# Reading an antibody interface with a DUF3630 family protein

The starting design is an antibody Fv, the paired variable domains of a heavy chain (HC) and a light chain (LC). Its target is a DUF3630 family protein from a Deltaproteobacteria bacterium, and modeling finds no reliable way to seat it there. All structures and binding outcomes here are computed, not measured.

Target sequence: MLSPQRGDAAVPDLSAWATEIARRTDPEVDTQVEFEEDSHTFILRLTKGARVLIFRLSQTQVYTDGREAECERTLVRKIKDLWNLI

Starting design: VH: EVQLQESGPSLVKPSQTLSLTCSVTGVSITDKFSNWIRKFPGNKFEYMGYIFSEESVYYNPSLKSRISFTRDTSKNQFYLKLNSVTTEDTATYYCAIDGEGIWGAGTTVTVSS VL: DVVMTQSPVSLPVSLGDQASISCRSSQSLVDSQGDTYLHWFLQKPGQSPKLLIYKLSNRFSGVPDRFSGSGSGTDFTFKISRVEAEDLGVYFCFQSKHSPHTFGGGTKLEIK

In silico complex, binder last:
Amino acid sequence: MLSPQRGDAAVPDLSAWATEIARRTDPEVDTQVEFEEDSHTFILRLTKGARVLIFRLSQTQVYTDGREAECERTLVRKIKDLWNLI
Amino acid sequence: EVQLQESGPSLVKPSQTLSLTCSVTGVSITDKFSNWIRKFPGNKFEYMGYIFSEESVYYNPSLKSRISFTRDTSKNQFYLKLNSVTTEDTATYYCAIDGEGIWGAGTTVTVSS
Amino acid sequence: DVVMTQSPVSLPVSLGDQASISCRSSQSLVDSQGDTYLHWFLQKPGQSPKLLIYKLSNRFSGVPDRFSGSGSGTDFTFKISRVEAEDLGVYFCFQSKHSPHTFGGGTKLEIK
């Protein structure tokens, strides 16, 4: 699991995880994580230069053993989606 | 085959709102940056901004209070609204999607009384 | 805003000549990984712009190898090794490192 904590208490674990994945994938990408109480989801904000990409991880994705690789693949794909090419 | 097509009015009066549509076929806009660019008379391009989602939008500061972008992924369309237009907004407007290497053909909008 | 300065404004050539276009940016376009966010487009008469070169020196899919890009963090060059009639039009440099993204003023490639 990405964190043994629940809700807002899991944010530090996800922040450390997202920062490490960004460092290995694209260190120019800044990550910000917060928990949204109303939806019970984690909001990830990725920033590179002028671009911002926001996506969500469900509580089930964060709390379930064996979904870590799925979550990492998702984050890596979103980091790469910040590429500026028109 | 990927295609982008701009549509909307060719003539808008000063102080009105310009509304444009980009219709996309051959690729989904859901996970792509969707851009608006305009070209003024005299070969001067201006990057207007992008929409990736309702929570992930960028506007050029030169247009900040006058411009908004939206999209409809079920129709595979994205939209531009530009409020309070003046003759200085006369341009050819292009839409583009990141990664496809193509732009729409452009639609020329003239702002004139 | 990052200012992108192209020269020359007009470049008359004969078919088969080499062409060289300069672009300068008011700020560095290089990120910490060494990627340079400088791109080149061509707009042929009556057509929409087409991407030729991205991130300094990479040719986009289907772009002939007679087109090349090079440069440093602020000083960039686009070259055509042998100009063909289909290459005529206006060339633009474009930076996507800094907000807002900005274009150069264009260089018209035309027959002498």

Residues are numbered sequentially along each chain, without an antibody numbering scheme. Binder residues carry HC or LC, and CDRs are the antibody's binding loops. Each candidate is compared with the parent sequence, the best design up to that point.

## 1. HC F33→Y

This edit adds a hydroxyl to a CDR-H1 ring whose contacts are unknown. When it is introduced, the predicted complex is weaker. The candidate also lacks a reliable pose, so contacts cannot explain the loss.

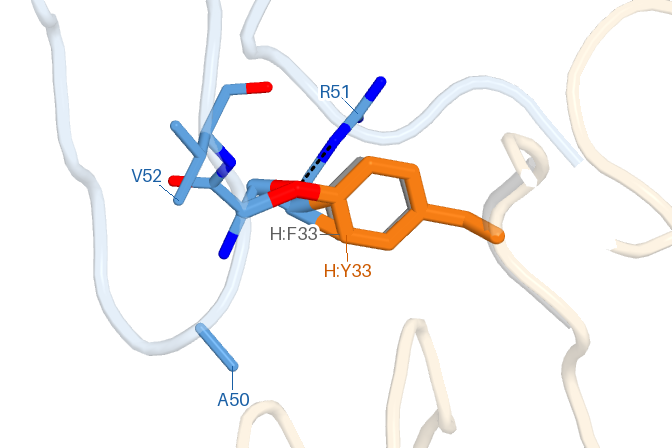
HC F33→Y is overlaid near target A50, R51 and V52, with the old side chain gray, the new one orange and target residues blue. Throughout, dashed lines are the polar contacts of just the one model drawn; some don't hold up in repeat predictions, and the text doesn't count them.

## 2. HC D98→R

The edit reverses the charge of a CDR-H3 aspartate with no established partner. Its predicted effect on binding is unfavorable. The placement stays uncertain, and the parent sequence is kept.

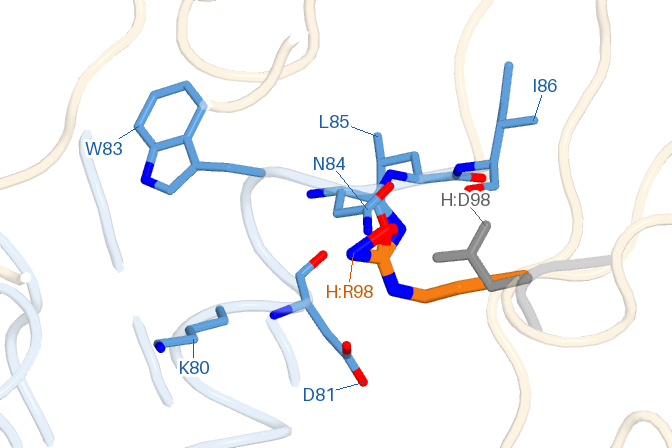
HC D98→R is overlaid near target D81, N84 and L85.

## 3. HC Y50→T

A large CDR-H2 aromatic, not yet placed against the target, becomes a small threonine. Predicted binding goes down. No dependable pose emerges to show why.

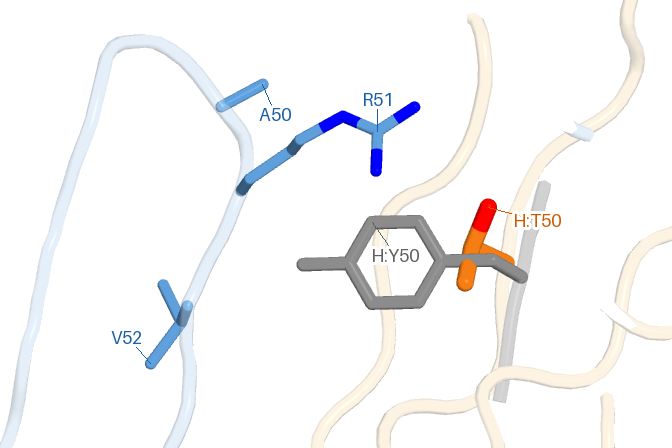
HC Y50→T is shown with target A50, R51 and V52.

## 4. HC S56→W

A small CDR-H2 serine with unknown contacts gives way to the bulkiest side chain. With tryptophan here, the modeled complex is weaker, and its geometry remains unresolved.

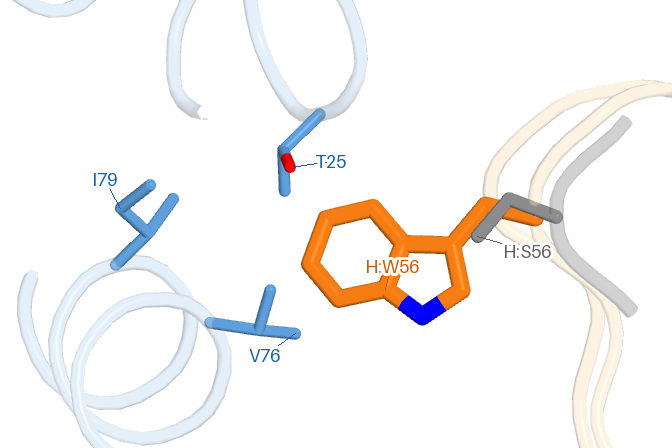
HC S56→W is overlaid near target T25, V76 and I79.

## 5. LC S99→R

This edit puts a long, positive side chain in CDR-L3, where the serine has no known partner. The computed effect is unfavorable. Without a settled pose, we cannot separate size from charge as the cause.

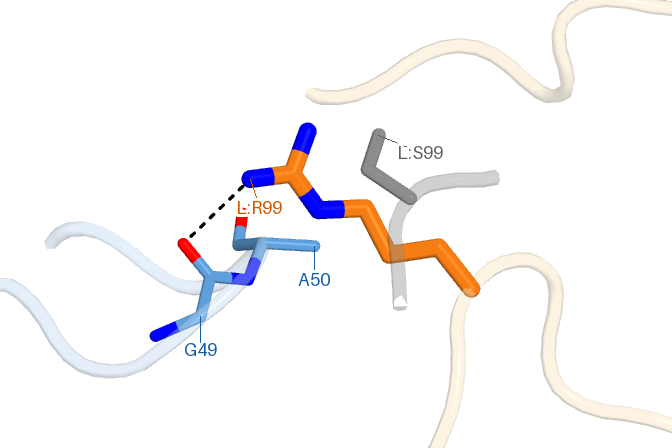
LC S99→R is shown with target G49 and A50.

## 6. HC Y58→P

Proline, which restricts the backbone, replaces a CDR-H2 tyrosine whose contacts are undefined. Predicted binding stays about where it was. The candidate still has no trustworthy placement, and the starting design remains the parent sequence.

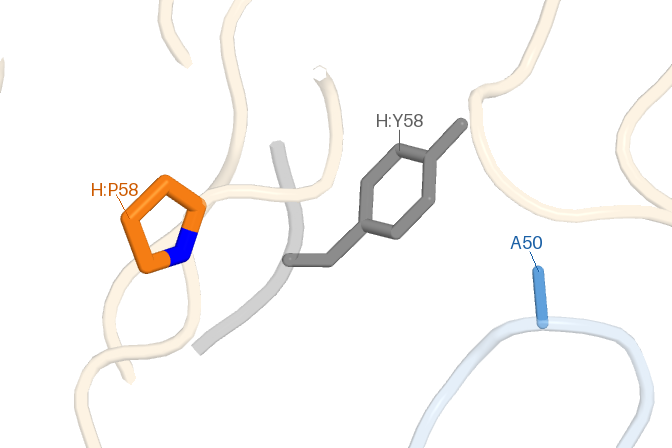
HC Y58→P is shown with target A50.

## 7. LC D31→N

A CDR-L1 aspartate with no assigned contacts becomes asparagine, keeping its shape but losing its negative charge. When this edit is introduced, the predicted complex is much tighter.

A credible pose now appears, with LC N31 just grazing target E28. So light a contact suggests that the gain comes from removing repulsion near that glutamate. This candidate becomes the parent sequence.

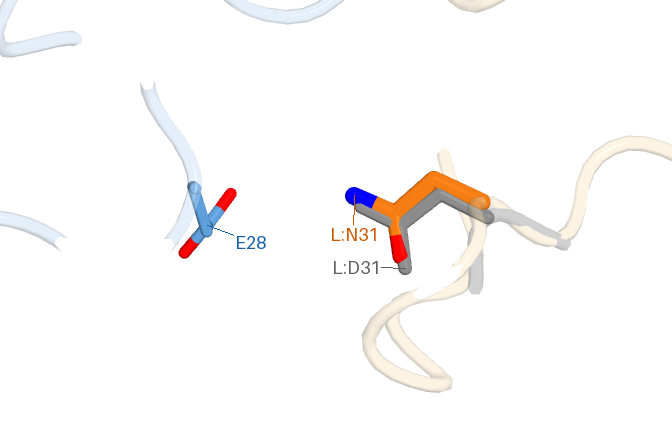
LC D31→N is overlaid near target E28.

## 8. HC F33→L

In the new pose, HC F33 rests against target R51, L53 and L82. Leucine keeps the position hydrophobic but removes the ring. The predicted effect is strongly unfavorable. The pose is no longer reliable, suggesting that a smaller, branched side chain cannot cover this patch.

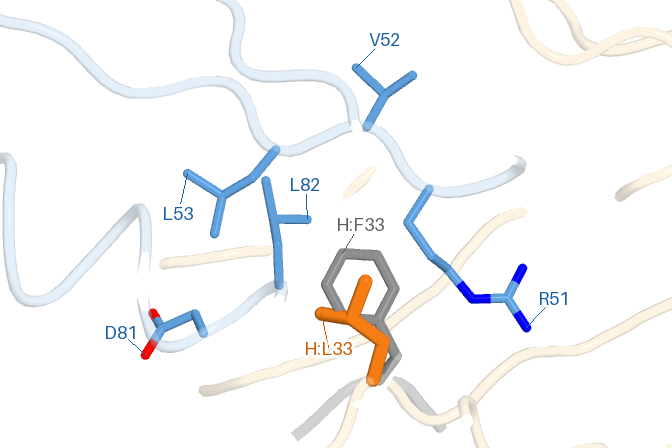
HC F33→L is shown with target R51, L53 and L82.

## 9. HC F33→V

The same ring, lying on target R51, L53 and L82, is now cut back to valine. Predicted binding falls sharply. Again the pose dissolves, so hydrophobicity alone seems insufficient without the reach and flat face of phenylalanine.

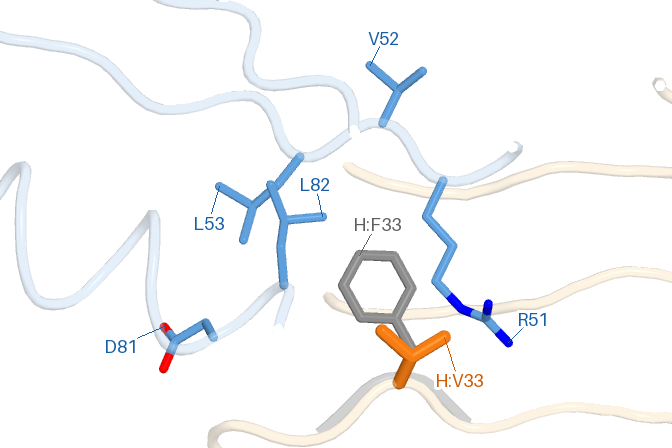
HC F33→V is overlaid near target R51, L53 and L82.

## 10. HC S56→M

HC S56 hydrogen-bonds to the backbone of target I54, in a strand. With methionine in its place, the modeled complex is much weaker and has no dependable pose. Methionine, like tryptophan earlier, lacks the hydroxyl and adds bulk, so this spot probably needs a small polar group.

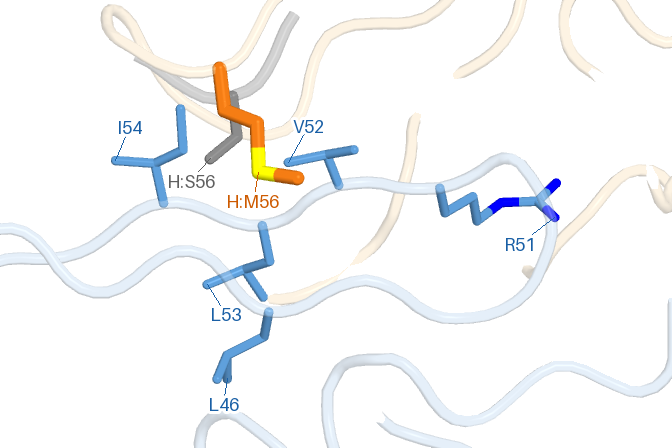
HC S56→M is overlaid near target V52, L53 and I54.

## 11. HC F52→L

This CDR-H2 phenylalanine lies against target L53 and D81, bridging a strand and a helix. The computed effect of leucine is strongly unfavorable. The placement becomes uncertain, perhaps because the shorter side chain cannot span both surfaces.

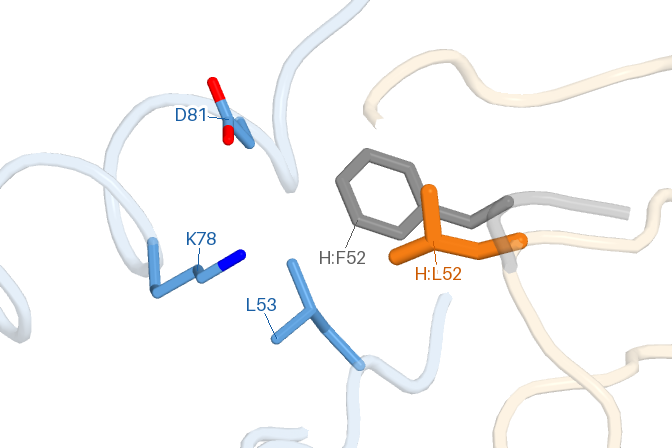
HC F52→L is shown with target L53, K78 and D81.

## 12. HC G99→R

Arginine replaces a CDR-H3 glycine whose backbone hydrogen-bonds to target N84. Predicted binding goes down.

The arginine forms a salt bridge with target D81 and a hydrogen bond to the backbone of target K80, but the pose shifts. Some contacts appear elsewhere, while HC F52 leaves target D81 and LC Q33 leaves target E28. The new salt bridge apparently does not repay the rearrangement.

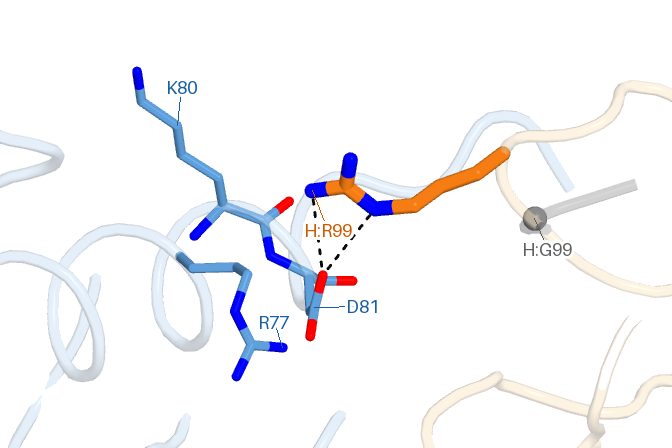
HC G99→R is overlaid near target R77, K80 and D81.

## 13. HC E55→D

HC E55, in CDR-H2, makes a salt bridge with target R56. Aspartate keeps the charge on a side chain one carbon shorter. When it is introduced, the predicted complex is much weaker.

HC D55 only brushes target I54 and R56, and LC L51 loses contact with target I86. The likely lesson is that charge needs enough reach to meet its partner.

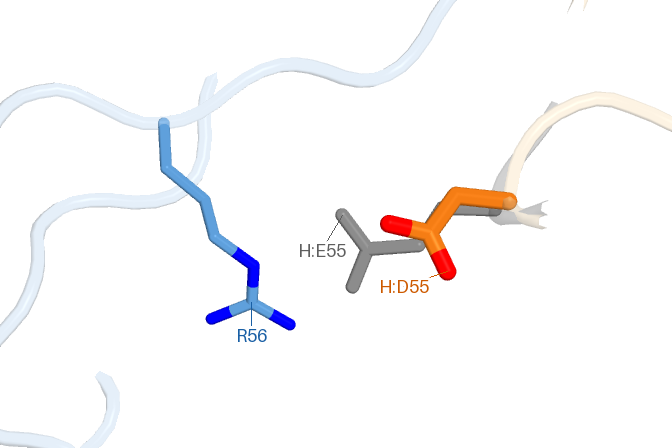
HC E55→D is shown with target R56.

## 14. LC D35→N

LC D35, in CDR-L1, presses against target E28, placing like charges together. The predicted effect of asparagine here is strongly favorable.

The amide keeps the contact without the charge, which probably relieves repulsion. Elsewhere, HC N35 and HC I37 now meet target I86, and HC Y47 hydrogen-bonds to target R51. LC H39 and LC L51 lose target I86, and LC Q33 loses target E28. The candidate becomes the parent sequence, carrying both CDR-L1 asparagines.

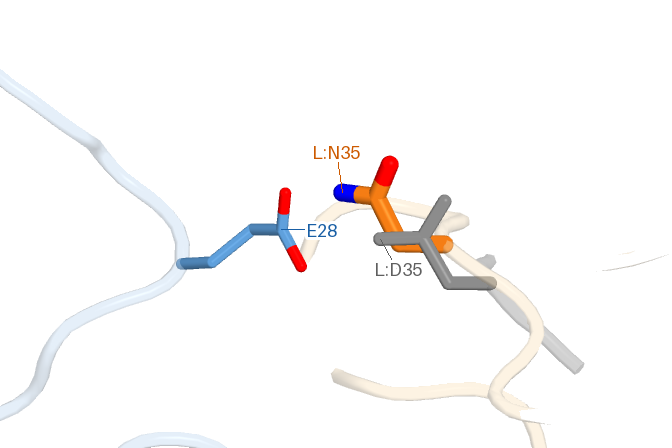
LC D35→N is shown with target E28.

## 15. LC F94→L

Leucine replaces a CDR-L3 phenylalanine that sits against I86, the last residue of the target sequence. Predicted binding drops steeply.

LC L94 hardly reaches target I86, and HC N35, HC I37 and HC Y47 all lose it. New contacts with target E28 and L85 do not compensate. The ring appears to hold the isoleucine in a pocket shared by the two chains.

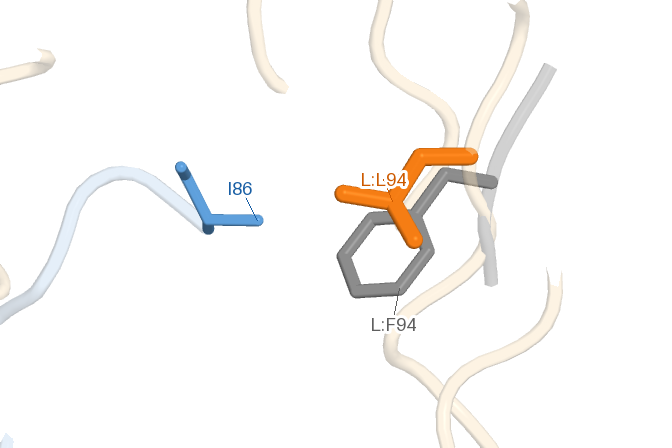
LC F94→L is shown with target I86.

## 16. HC G101→S

This CDR-H3 glycine makes no lasting contact with the target. With serine here, the modeled complex is much weaker and its pose becomes unreliable. Direct contacts do not explain this. The loop may need a backbone shape, or empty space, that glycine allows.

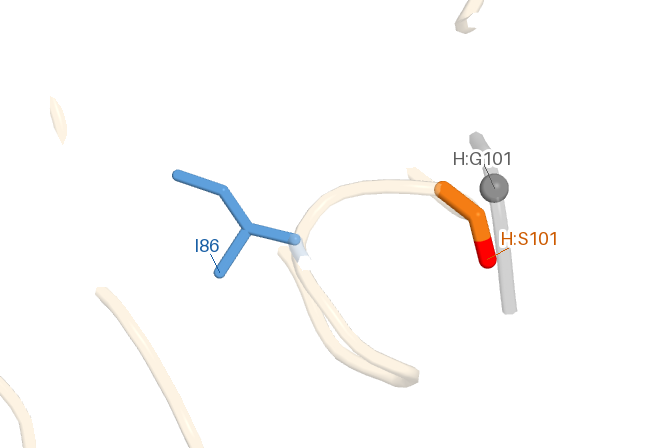
HC G101→S is overlaid near target I86.

## 17. LC H101→S

This CDR-L3 histidine leans on target A50 and R51 and hydrogen-bonds to the arginine. The computed effect of shrinking it to serine is favorable.

LC S101 makes only glancing contact with target A50, and HC Y47 loses target I86. These losses do not explain the gain, though the smaller residue may give target R51 room to settle against the HC. The edit joins the parent sequence.

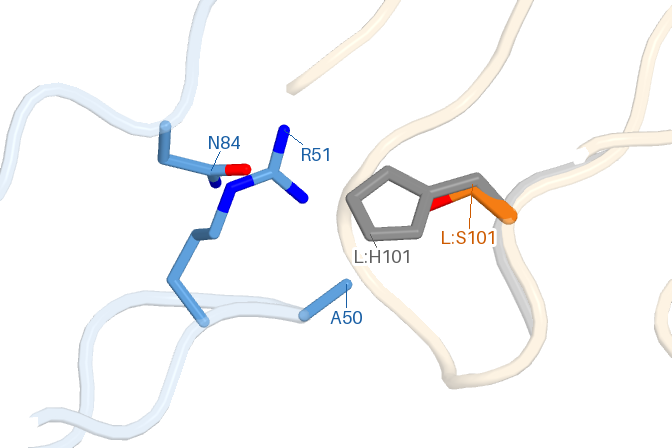
LC H101→S is shown with target A50, R51 and N84.

## 18. HC F33→E

HC F33 now covers target R51, V52, L53 and L82, and the edit exchanges it for a negative glutamate. Predicted binding goes down sharply.

HC E33 forms a salt bridge with target R51 but abandons the hydrophobic residues. HC N35 loses its hydrogen bond to that arginine, while HC D98 and HC W103 lose target L85 and I86, respectively. Broad nonpolar coverage seems to matter more here than an ion pair, and the parent sequence stands.

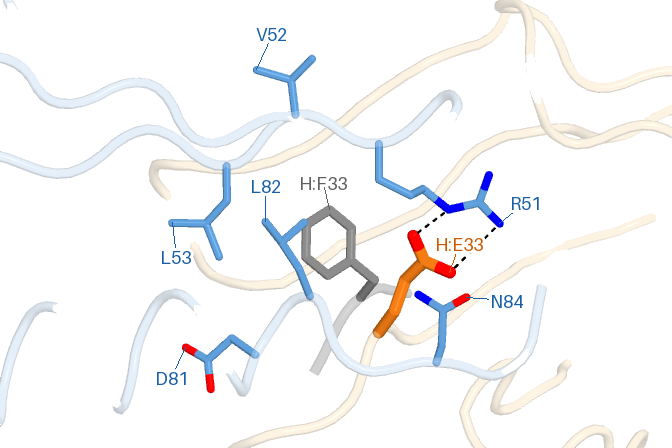
HC F33→E is shown with target R51, V52, L53 and L82.

## The resulting design

Candidate 17 is the best overall, combining LC D31→N, LC D35→N and LC H101→S. It has a well-defined modeled interface and is predicted to bind far better than the start.

Final design: VH: EVQLQESGPSLVKPSQTLSLTCSVTGVSITDKFSNWIRKFPGNKFEYMGYIFSEESVYYNPSLKSRISFTRDTSKNQFYLKLNSVTTEDTATYYCAIDGEGIWGAGTTVTVSS VL: DVVMTQSPVSLPVSLGDQASISCRSSQSLVNSQGNTYLHWFLQKPGQSPKLLIYKLSNRFSGVPDRFSGSGSGTDFTFKISRVEAEDLGVYFCFQSKHSPSTFGGGTKLEIK

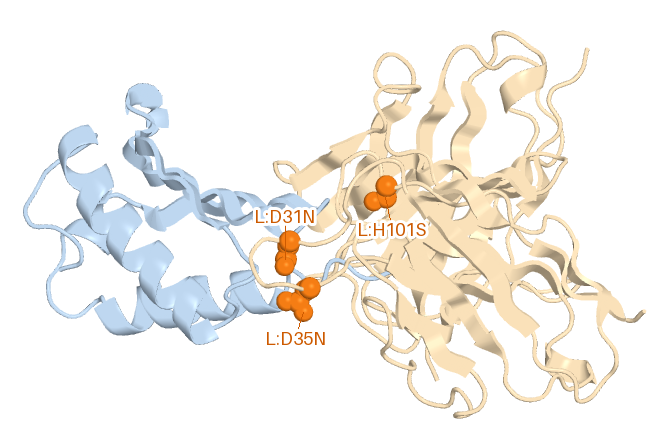
The final complex shows the target in pale blue and the binder in pale orange, with side chains that differ from the start as orange spheres.

## What this target wants from a binder

Around target E28, the predictions favor neutral hydrogen-bonding groups in place of acids. LC N31, LC N35 and LC Y37 all hydrogen-bond to it, and LC K55 supplies a salt bridge. Removing negative charge here gives the largest predicted gains.

On the hydrophobic surfaces, the predictions favor phenylalanine: HC F33 over target V52, L53 and L82, HC F52 between target L53 and D81, and LC F94 against target I86. HC I37, HC W103 and LC F41 also enclose that isoleucine, while LC L51 and LC Y54 meet target L85.

Along the target strand, the modeled interface pairs HC D98 and HC Y50 with target R51, the small hydroxyl of HC S56 with the backbone of target I54, and the full-length HC E55 with target R56. The predictions also favor glycine at HC positions 99 and 101, and serine over histidine at LC position 101.

They argue against acids beside target E28, smaller replacements for the interface rings, added bulk at the glycines or HC S56, and salt bridges gained at the expense of existing packing.